Changing an antibody Fv against a Fis family transcriptional regulator

The target, a bacterial Fis family transcriptional regulator: MPPLRDRREDILPLARQLLAEATIRLKRPIEGLSPRAADQLLRYKWPGNVRELENAMERAVALARVNRTDFDDLPEEVRQAVPVPSPSGHVKALEEVEKEYILAVLALNDGNQTRTAEQLEIGSATLYRKLKKFGAEAGDGEPDSS

The starting Fv, with its heavy and light chains each numbered sequentially: VH: QVQLQQSDAELVKPGASVKISCKASGYTFTDFYMHWAKQKPEQGLEWIGYIYPADGRTKYNEKFKGKATLTADKSSSTAYMQLNSLTSEDSAVYFCKRDMADHWGQGTTLTVSS VL: DIQMTQSPASLSVSVGETVTITCRASENLKDFLAWYQQKQGKSPQLLVYAADYLEDGVPSRFSGSGSGTQYSLKINSLQSEDFGSYYCQHIGGSPLTFGGGTRLEIK

Co-folded model of the target and the binder:
């Protein structure tokens, strides 16, 4: 069986199945994953594969405060995952991959540019100019929800 | 041609609520945090909070928790700030500003008068 | 929580003079500092980013300097259009932190 990181299309169907099984075992009326939680499951590498995903879903059901599993119910290491570039038949321009990564790290840091620049090992002027370039690009159509 | 266009000045009575809008154009609205700031006449700028339009997360200056509520509408590329239980201390110019140094809204003057 | 102290609070000067405005921070800003000019009734306009980089279109008589906890904005040979208010801002964190401002008036 290939690792989950190599069969990403299976992650959400499997997570929903494992969530439903955990809901029955724990007798909690959890109806599903929020869109934000689902997106975050796709970002993480799952080094422990299906067993790790099962444990994460069981933990999320146990901790949920509402009838839907949300981002905050996920394990910390899953919540902190950032997008990793992956050629999947759509080869992105290097600059596009850079933009997505920088914006994701900035979002992970809740907009803290100082911490973002430190983690990316770039200077303040470099980060500012990259963000300015991204913010001068015309936004054609709906933003990507990924 | 990044632009942040705010709603018109408001004159309101104490105890009312107001909702100020900030429409963004010329960039991808969901890529950047949107901040709000308050400026009373002849005084400095005070940070209110931010919203991240991509997922709606917010953070508030402690001084404005309960006073201000920040929202965003991705379909219209518009950020909103609602101010509740208005008093004369809320009379000010309010700015939206994206998470870059270079672009501010034009400001919305709020006057709370009995 | 970063505290920003801007000085002087006001300054009365003549056209042609050179002025320096100072911003001190309670901790190292790592050059995440901007300078703004604000005309009465208008929004702030960016002059300097990343401590010492001049924004495009800003006259070369403006310059930023400093590092760490102390930063300065210098205006050489003041022009009549330079009167107004000036603010420093820490742009690298949350909350965003502004200096108290400097009002620059014609003598």
């Amino acid at each position: 069986m290939p690792p989950l990181r190599d069969r990403r299309e299976d992650i959400l169907p499997l997570a929903r199945q494992l969530l439903a099984e955990a809901t029955i075992r724990l007798k909690r009326p959890i109806e599903g994953l929020s869109p934000r939680a689902a997106d975050q499951l796709l970002r993480y590498k799952w080094p422990g594969n299906v067993r790790e995903l099962e444990n994460a879903m069981e933990r999320a059901v146990a901790l949920a405060r509402v009838n839907r599993t949300d981002f905050d119910d996920l394990p910390e290491e899953v919540r902190q995952a950032v997008p990793v570039p992956s050629p999947s038949g759509h080869v992105k321009a290097l600059e596009e991959v850079e933009k997505e990564y920088i914006l994701a790290v900035l979002a992970l840091n809740d907009g803290n540019q100082t911490r973002t620049a430190e983690q990316l090992e770039i200077g303040s002027a470099t980060l500012y100019r990259k963000l300015k370039k991204f913010g001068a690009e015309a936004g054609d159509g709906e933003p990507d929800s990924s | 041609q990044v632009q942040l266009q705010q709603s018109d000045a408001e004159l309101v009575k104490p105890g009312a609520s107001v909702k100020i809008s900030c429409k963004a154009s010329g960039y991808t609205f969901t890529d950047f945090y949107m901040h709000w700031a308050k400026q009373k006449p002849e005084q400095g700028l005070e940070w209110i909070g931010y919203i991240y339009p991509a997922d709606g997360r917010t953070k508030y200056n402690e001084k404005f928790k309960g006073k201000a509520t920040l929202t965003a509408d991705k379909s219209s590329s518009t950020a909103y700030m609602q101010l509740n239980s208005l008093t004369s201390e809320d009379s000010a110019v309010y700015f939206c500003k994206r998470d870059m140094a270079d672009h501010w809204g034009q400001g919305t003057t709020l006057t709370v008068s009995s | 929580d970063i505290q920003m102290t801007q000085s002087p609070a006001s300054l009365s000067v003549s056209v042609g003079e050179t002025v320096t405005i100072t911003c001190r921070a309670s901790e190292n800003l790592k050059d995440f500092l901007a300078w703004y000019q604000q005309k009465q009734g208008k929004s702030p306009q960016l002059l300097v980013y990343a401590a010492d980089y001049l924004e495009d279109g800003v006259p070369s008589r403006f310059s930023g300097s400093g590092s760490g906890t102390q930063y300065s904005l210098k205006i050489n040979s003041l022009q009549s259009e330079d009167f107004g208010s000036y603010y420093c801002q820490h742009i690298g964190g949350s909350p965003l932190t502004f200096g108290g401002g400097t009002r620059l008036e014609i003598k």

All structures and outcomes here are computed rather than measured, with the effect of each change inferred from a prediction of the complex.

1. If heavy F32L + heavy Y52E + heavy D99K + light F32I go into the starting design, is the predicted complex more or less stable? Result: Far less stable. Originally, heavy F32 rests on target L131, F134 and G135, and heavy Y52 on target A107. Heavy D99 makes a backbone hydrogen bond to target Q113, and light F32 covers target Q113, T114, A117, S124 and L127. The variant cannot be placed reliably. Removing broad aromatic rings may cost packing, but no single change can be blamed.

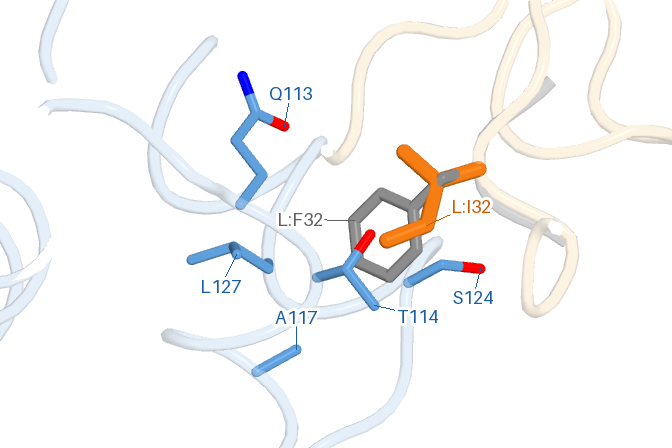
Light F32I near target Q113, T114, A117, S124 and L127, with the variant laid onto the earlier pose; in close-ups the old side chain is gray, the new one orange and the target blue. These views use one predicted model apiece and draw its polar contacts as dashes; the text follows the consensus of the predictions, so the two can differ.

2. If heavy F32Y + heavy R57K + heavy D99N + heavy M100W are introduced, does predicted binding go down? Result: Yes, it drops. In the starting design, heavy R57 forms a salt bridge with target D110 and hydrogen-bonds to the backbone of target A107, while heavy M100 lies against target Y128, L131 and K132. The variant's placement is uncertain, so contacts cannot explain the drop, though larger side chains at heavy 32 and 100 might crowd each other around target L131.

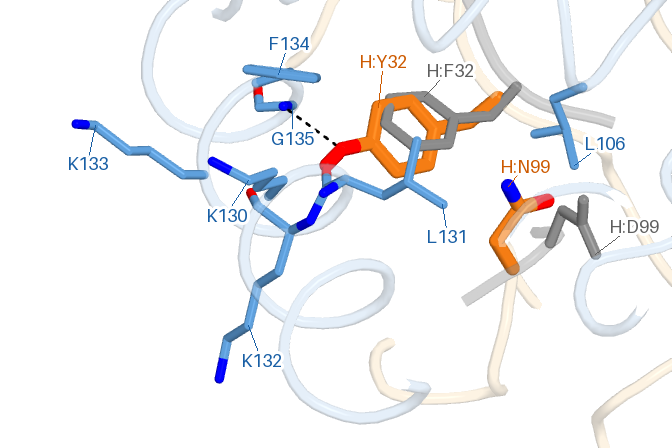
Heavy F32Y and heavy D99N near target L106, L131, K132, F134 and G135.

3. Can heavy D99S + light Y53F be regarded as beneficial for predicted engagement of the target? Result: No, the pair is detrimental. Serine shortens the CDR-H3 residue beside target Q113, and phenylalanine removes the hydroxyl from the CDR-L2 ring that touches target A125. No dependable binding arrangement emerges, so the cause remains open.

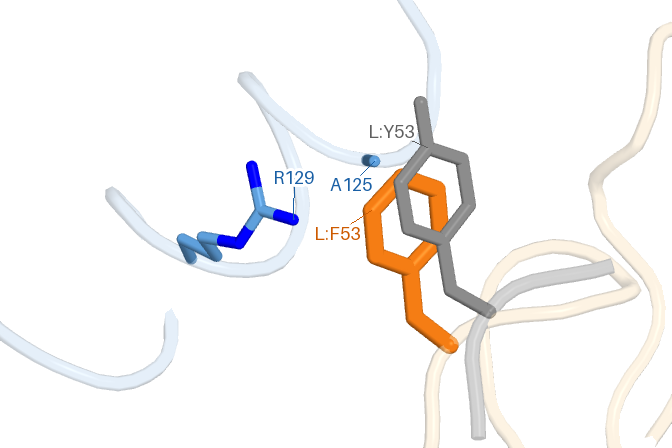
Light Y53F near target A125 and R129.

4. Is heavy D31N + light F32Y bad news for predicted binding? Result: Yes, binding suffers badly. Heavy D31, in CDR-H1, touches target L103 and pairs with target K99 in a salt bridge that neutral asparagine cannot make. Tyrosine adds a hydroxyl to the well-surrounded ring at light 32. Either could hurt, but the model is too unsure of this complex to tell. The starting design remains the best so far.

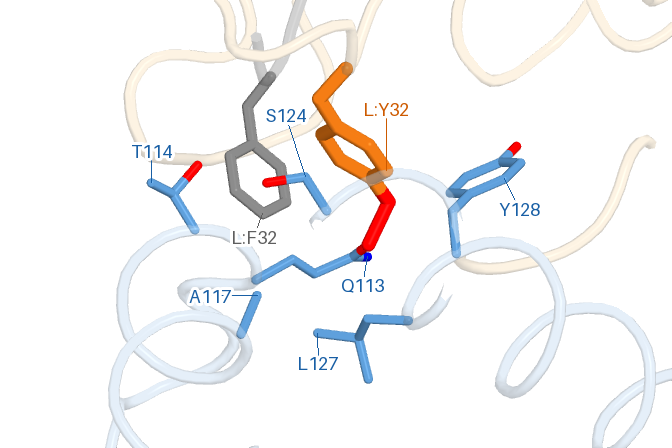
Light F32Y near target Q113, T114, A117, S124, L127 and Y128.

5. Is predicted binding lower or higher after heavy T28I + heavy Y33F? Result: Higher, and both changes are carried forward. Both are in CDR-H1, where heavy 28 only grazes the target before and after. Heavy F33 gives up the tyrosine's hydrogen bond to the backbone of target G111, keeps its packing on target D110 and G111, and adds A107. Elsewhere, light L46 and light E55 gain contact with target Y128. A nonpolar ring may sit better by the alanine, though this trial cannot separate the changes.

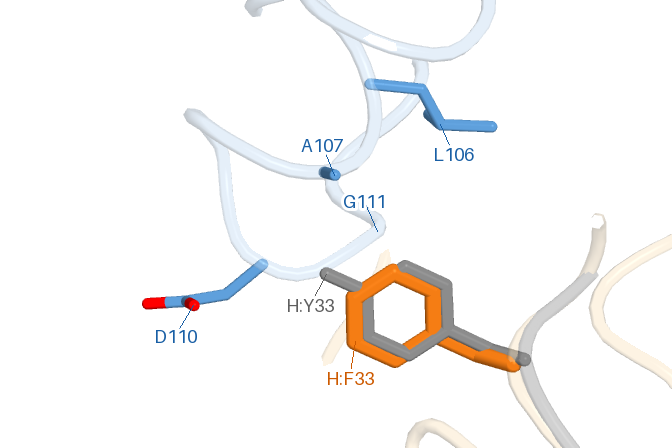
Heavy Y33F near target L106, A107, D110 and G111.

6. With heavy F32W + heavy M100Y + light F32Q + light G93Y in the best design so far, is the predicted complex more or less stable? Result: Less stable. The new rings reach further: heavy W32 adds target L103, heavy Y100 trades target K132 for L106 and Q113, and light Y93 lies on target N112 and T114. However, light Q32 retains only target S124 from the phenylalanine's broad patch. The salt bridge from heavy D31 to target K99 and the bond from heavy D99 to target Q113 also disappear. The added bulk seems not to repay these losses.

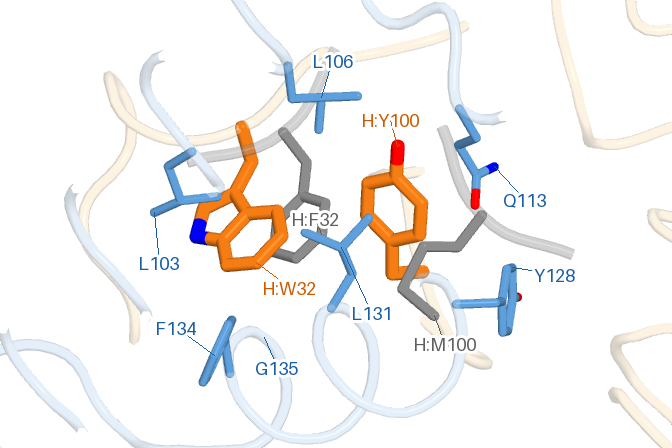
Heavy M100Y and heavy F32W near target L103, L106, Q113, Y128, L131, F134 and G135.

7. If heavy D99N is introduced alone, does predicted binding go down? Result: No, it goes up, and the change is kept. Asparagine preserves the backbone hydrogen bond to target Q113 and adds a bond to the backbone of target G111. It has nearly the shape of aspartate but is uncharged and can donate hydrogen bonds, which may suit this target loop. The same change was part of trial 2, so a losing combination can hide a useful member.

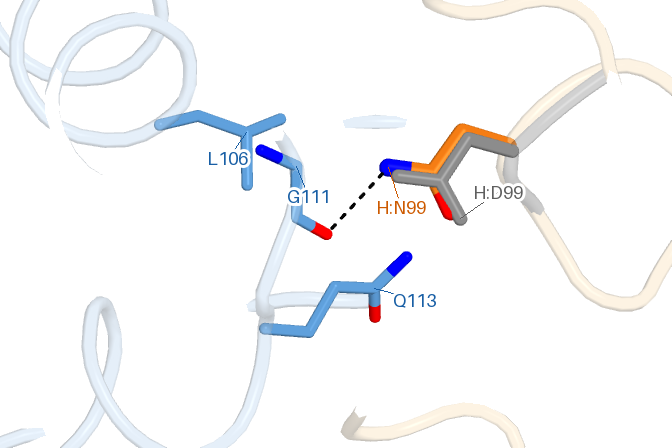
Heavy D99N near target L106, G111 and Q113, with the old binder laid onto the new pose.

8. Can heavy M100V be considered beneficial for predicted engagement? Result: No, it is inconsequential and is not kept. Of the methionine's partners, target Y128, L131 and K132, the shorter valine reaches only L131, and heavy N99 loses its bond to target G111. Meanwhile heavy F32 gains target L103 and light D56 forms a salt bridge with target K132. The gains and losses may simply cancel.

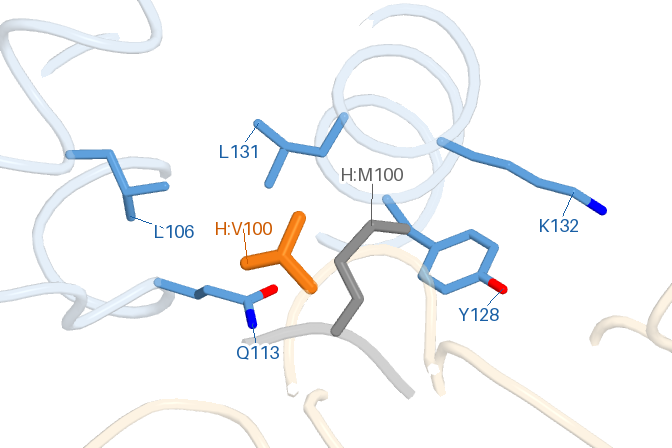
Heavy M100V near target L106, Q113, Y128, L131 and K132.

9. Does light Y49F spell trouble for predicted binding? Result: No, the news is neutral, and the tyrosine stays. This framework residue packs against target A125 and Y128 and hydrogen-bonds to target R129. Phenylalanine keeps only the contact with Y128, which suggests that the ring matters more than its hydroxyl.

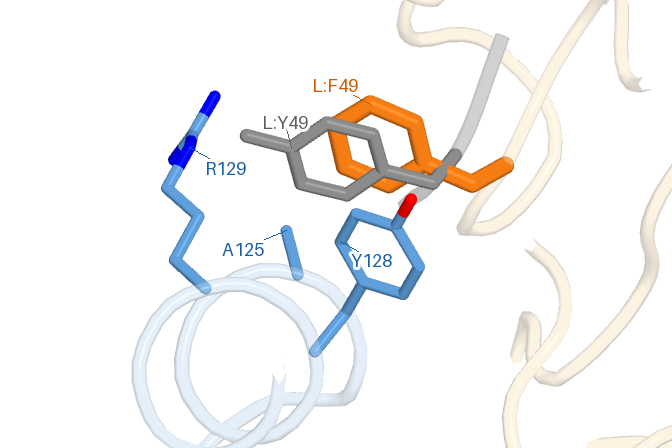
Light Y49F near target A125, Y128 and R129.

10. After heavy Y27N, is predicted binding lower or higher? Result: Lower. Like tyrosine, asparagine touches target G135, and it even adds a hydrogen bond to that residue's backbone. But heavy R98 loses its own hold on G135, and heavy F32 comes away from target L131. The CDR-H1 tyrosine may help by bracing its neighbours, a job a small polar side chain does poorly.

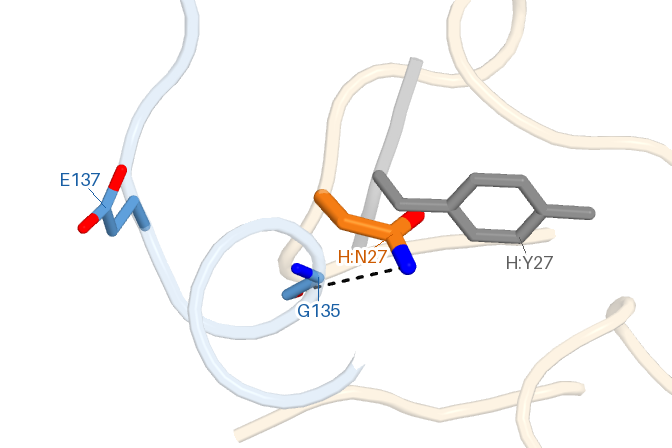
Heavy Y27N near target G135 and E137.

11. If heavy T30D + heavy Y52H go into the binder, is the modelled complex more or less stable? Result: Less stable. Heavy 30 makes no consistent contact with the target in either form. In CDR-H2, heavy Y52 packs on target A107, whereas the smaller, more polar histidine only brushes it. Lost packing is the visible explanation, although the added charge could also contribute.

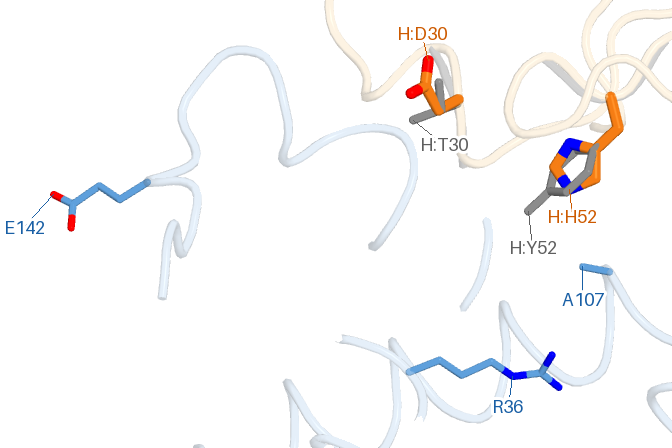
Heavy Y52H and heavy T30D, with target R36, A107 and E142.

12. With light G92N, does predicted binding go down? Result: Yes, it drops. The backbone of this CDR-L3 glycine hydrogen-bonds to the backbones of target Q113 and T114. Asparagine keeps the link to Q113 but loses all bonding to T114. Having no side chain probably lets glycine approach closely, or adopt a backbone shape that other residues find difficult.

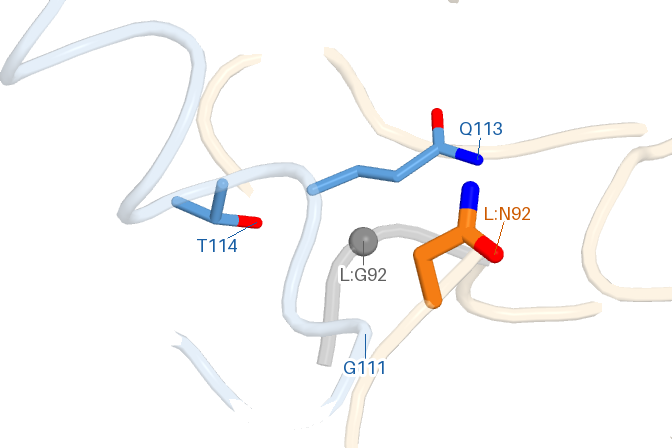
Light G92N near target G111, Q113 and T114.

13. Can heavy D55N + heavy M100V + light Y53H + light P95E be regarded as beneficial for predicted engagement? Result: Yes, the set is beneficial and is carried forward whole. Light H53 stays on target A125 and hydrogen-bonds to target R129, where tyrosine only packed. This time heavy V100 keeps target Y128, L131 and K132. Heavy 55 and light 95 have no lasting target contact before or after, but light S94 gains a bond to the backbone of target D110, perhaps because replacing the adjacent proline frees the loop. Heavy N99 loses its bond to target G111, so that bond appears dispensable. Heavy M100V was neutral alone, and no single change can take the credit.

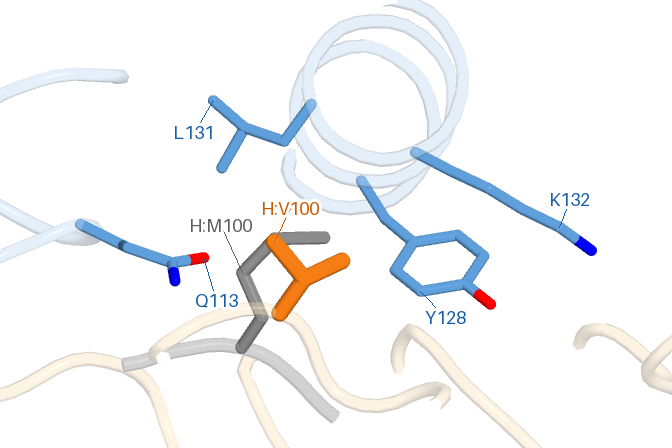
Heavy M100V near target Q113, Y128, L131 and K132.

14. Is heavy R98L bad news for predicted binding? Result: Yes, binding suffers. This CDR-H3 arginine lies against target G135 and hydrogen-bonds to its backbone. Leucine, shorter and nonpolar, makes no steady contact. Heavy Y27 also leaves G135, and heavy V100 leaves target Y128 and K132, despite new CDR-H1 contacts with target A138 and G139. The arginine seems to anchor the end of the target helix.

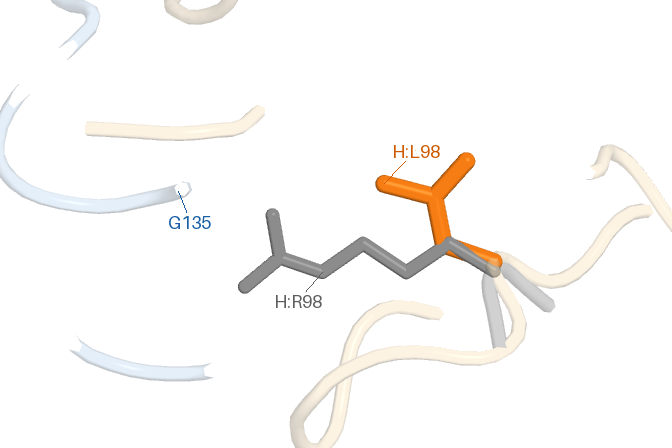
Heavy R98L near target G135.

15. Is predicted binding lower or higher after light G92L? Result: Much lower. Leucine loses the glycine's hydrogen bonds to target Q113 and T114 and merely skims T114. Farther away, heavy F32 loses target L131, and heavy V100 loses target Y128 and K132. Together with trial 12, this suggests that a side chain here obstructs the close approach of the backbones.

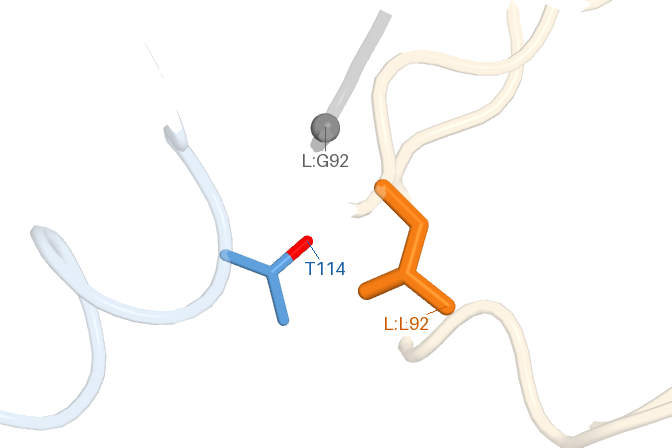
Light G92L near target T114, with the old binder laid onto the new pose.

16. If light Y49D + light G93L go in, is the predicted complex more or less stable? Result: Far less stable. Light D49 gains a salt bridge with target K132 and a hydrogen bond to target Y128, which it still touches, but gives up target A125 and R129. Light 93 stays at the fringe of the target, and heavy Y27, F32 and V100 all lose contacts. Since phenylalanine was tolerated at light 49, losing the ring may be the problem, but leucine beside light G92 could also be responsible.

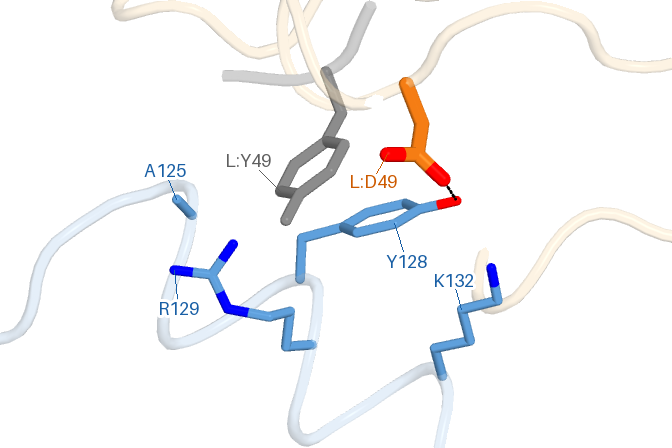
Light Y49D near target A125, Y128, R129 and K132.

17. If heavy F33Y is introduced, does predicted binding go down? Result: Yes, it drops. The restored tyrosine regains its hydrogen bond to the backbone of target G111 but loses target A107. Heavy F32 also leaves target L103 and L131, and heavy V100 leaves target Y128. This reversal isolates one change from trial 5 and supports phenylalanine here: the hydroxyl's bond apparently comes at the expense of better packing.

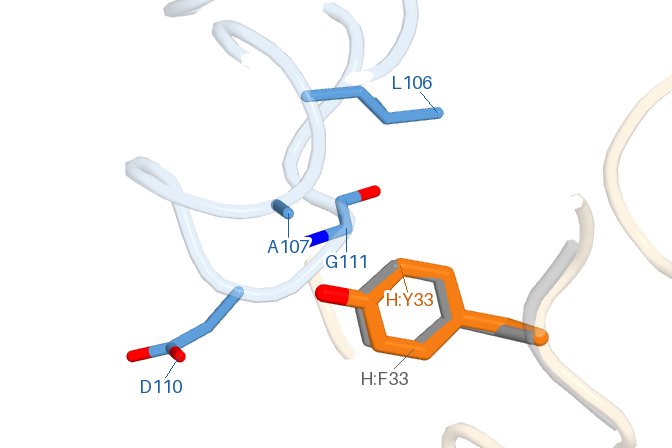
Heavy F33Y near target L106, A107, D110 and G111.

The best design overall comes from trial 13. It carries heavy T28I + Y33F + D55N + D99N + M100V and light Y53H + P95E, has a confidently modelled interface, and is predicted to bind far better than the start.

Its sequence is: VH: QVQLQQSDAELVKPGASVKISCKASGYIFTDFFMHWAKQKPEQGLEWIGYIYPANGRTKYNEKFKGKATLTADKSSSTAYMQLNSLTSEDSAVYFCKRNVADHWGQGTTLTVSS VL: DIQMTQSPASLSVSVGETVTITCRASENLKDFLAWYQQKQGKSPQLLVYAADHLEDGVPSRFSGSGSGTQYSLKINSLQSEDFGSYYCQHIGGSELTFGGGTRLEIK

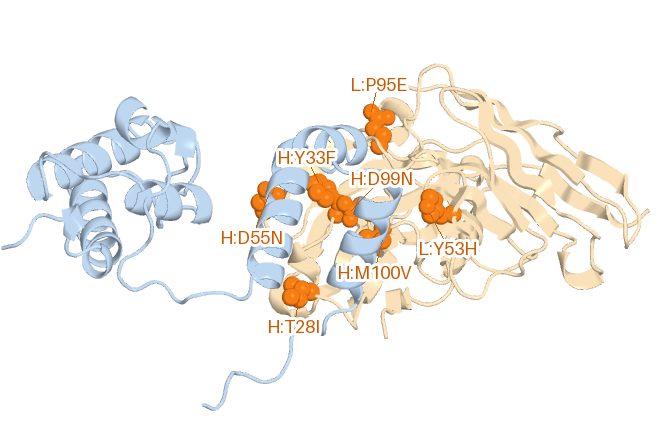
The whole final complex, with the target pale blue, the binder pale orange and the side chains that differ from the start as orange spheres.

What does this target want from a binder? The predictions favor aromatic packing around a few close backbone contacts. On the heavy chain, they favor phenylalanine at 33 against target A107, D110 and G111, and tyrosine at 27 with arginine at 98 against target G135. Asparagine is preferred to aspartate at heavy 99, beside target Q113, while methionine or valine serves at heavy 100, against target L131. On the light chain, they favor glycine at 92 for backbone pairing with target Q113 and T114, and tyrosine or phenylalanine at 49 against target Y128.

The rings of heavy F32, heavy Y52 and light F32 also look worth keeping, as do the salt bridges from heavy D31 to target K99 and heavy R57 to target D110, though these were changed only in combinations. Light H53 suits target R129, with the same caveat.

The predictions argue against adding a side chain at light 92, removing the arginine at heavy 98, or swapping contact rings for small polar residues. A new hydrogen bond or salt bridge is no guarantee of better predicted binding when packing nearby is lost.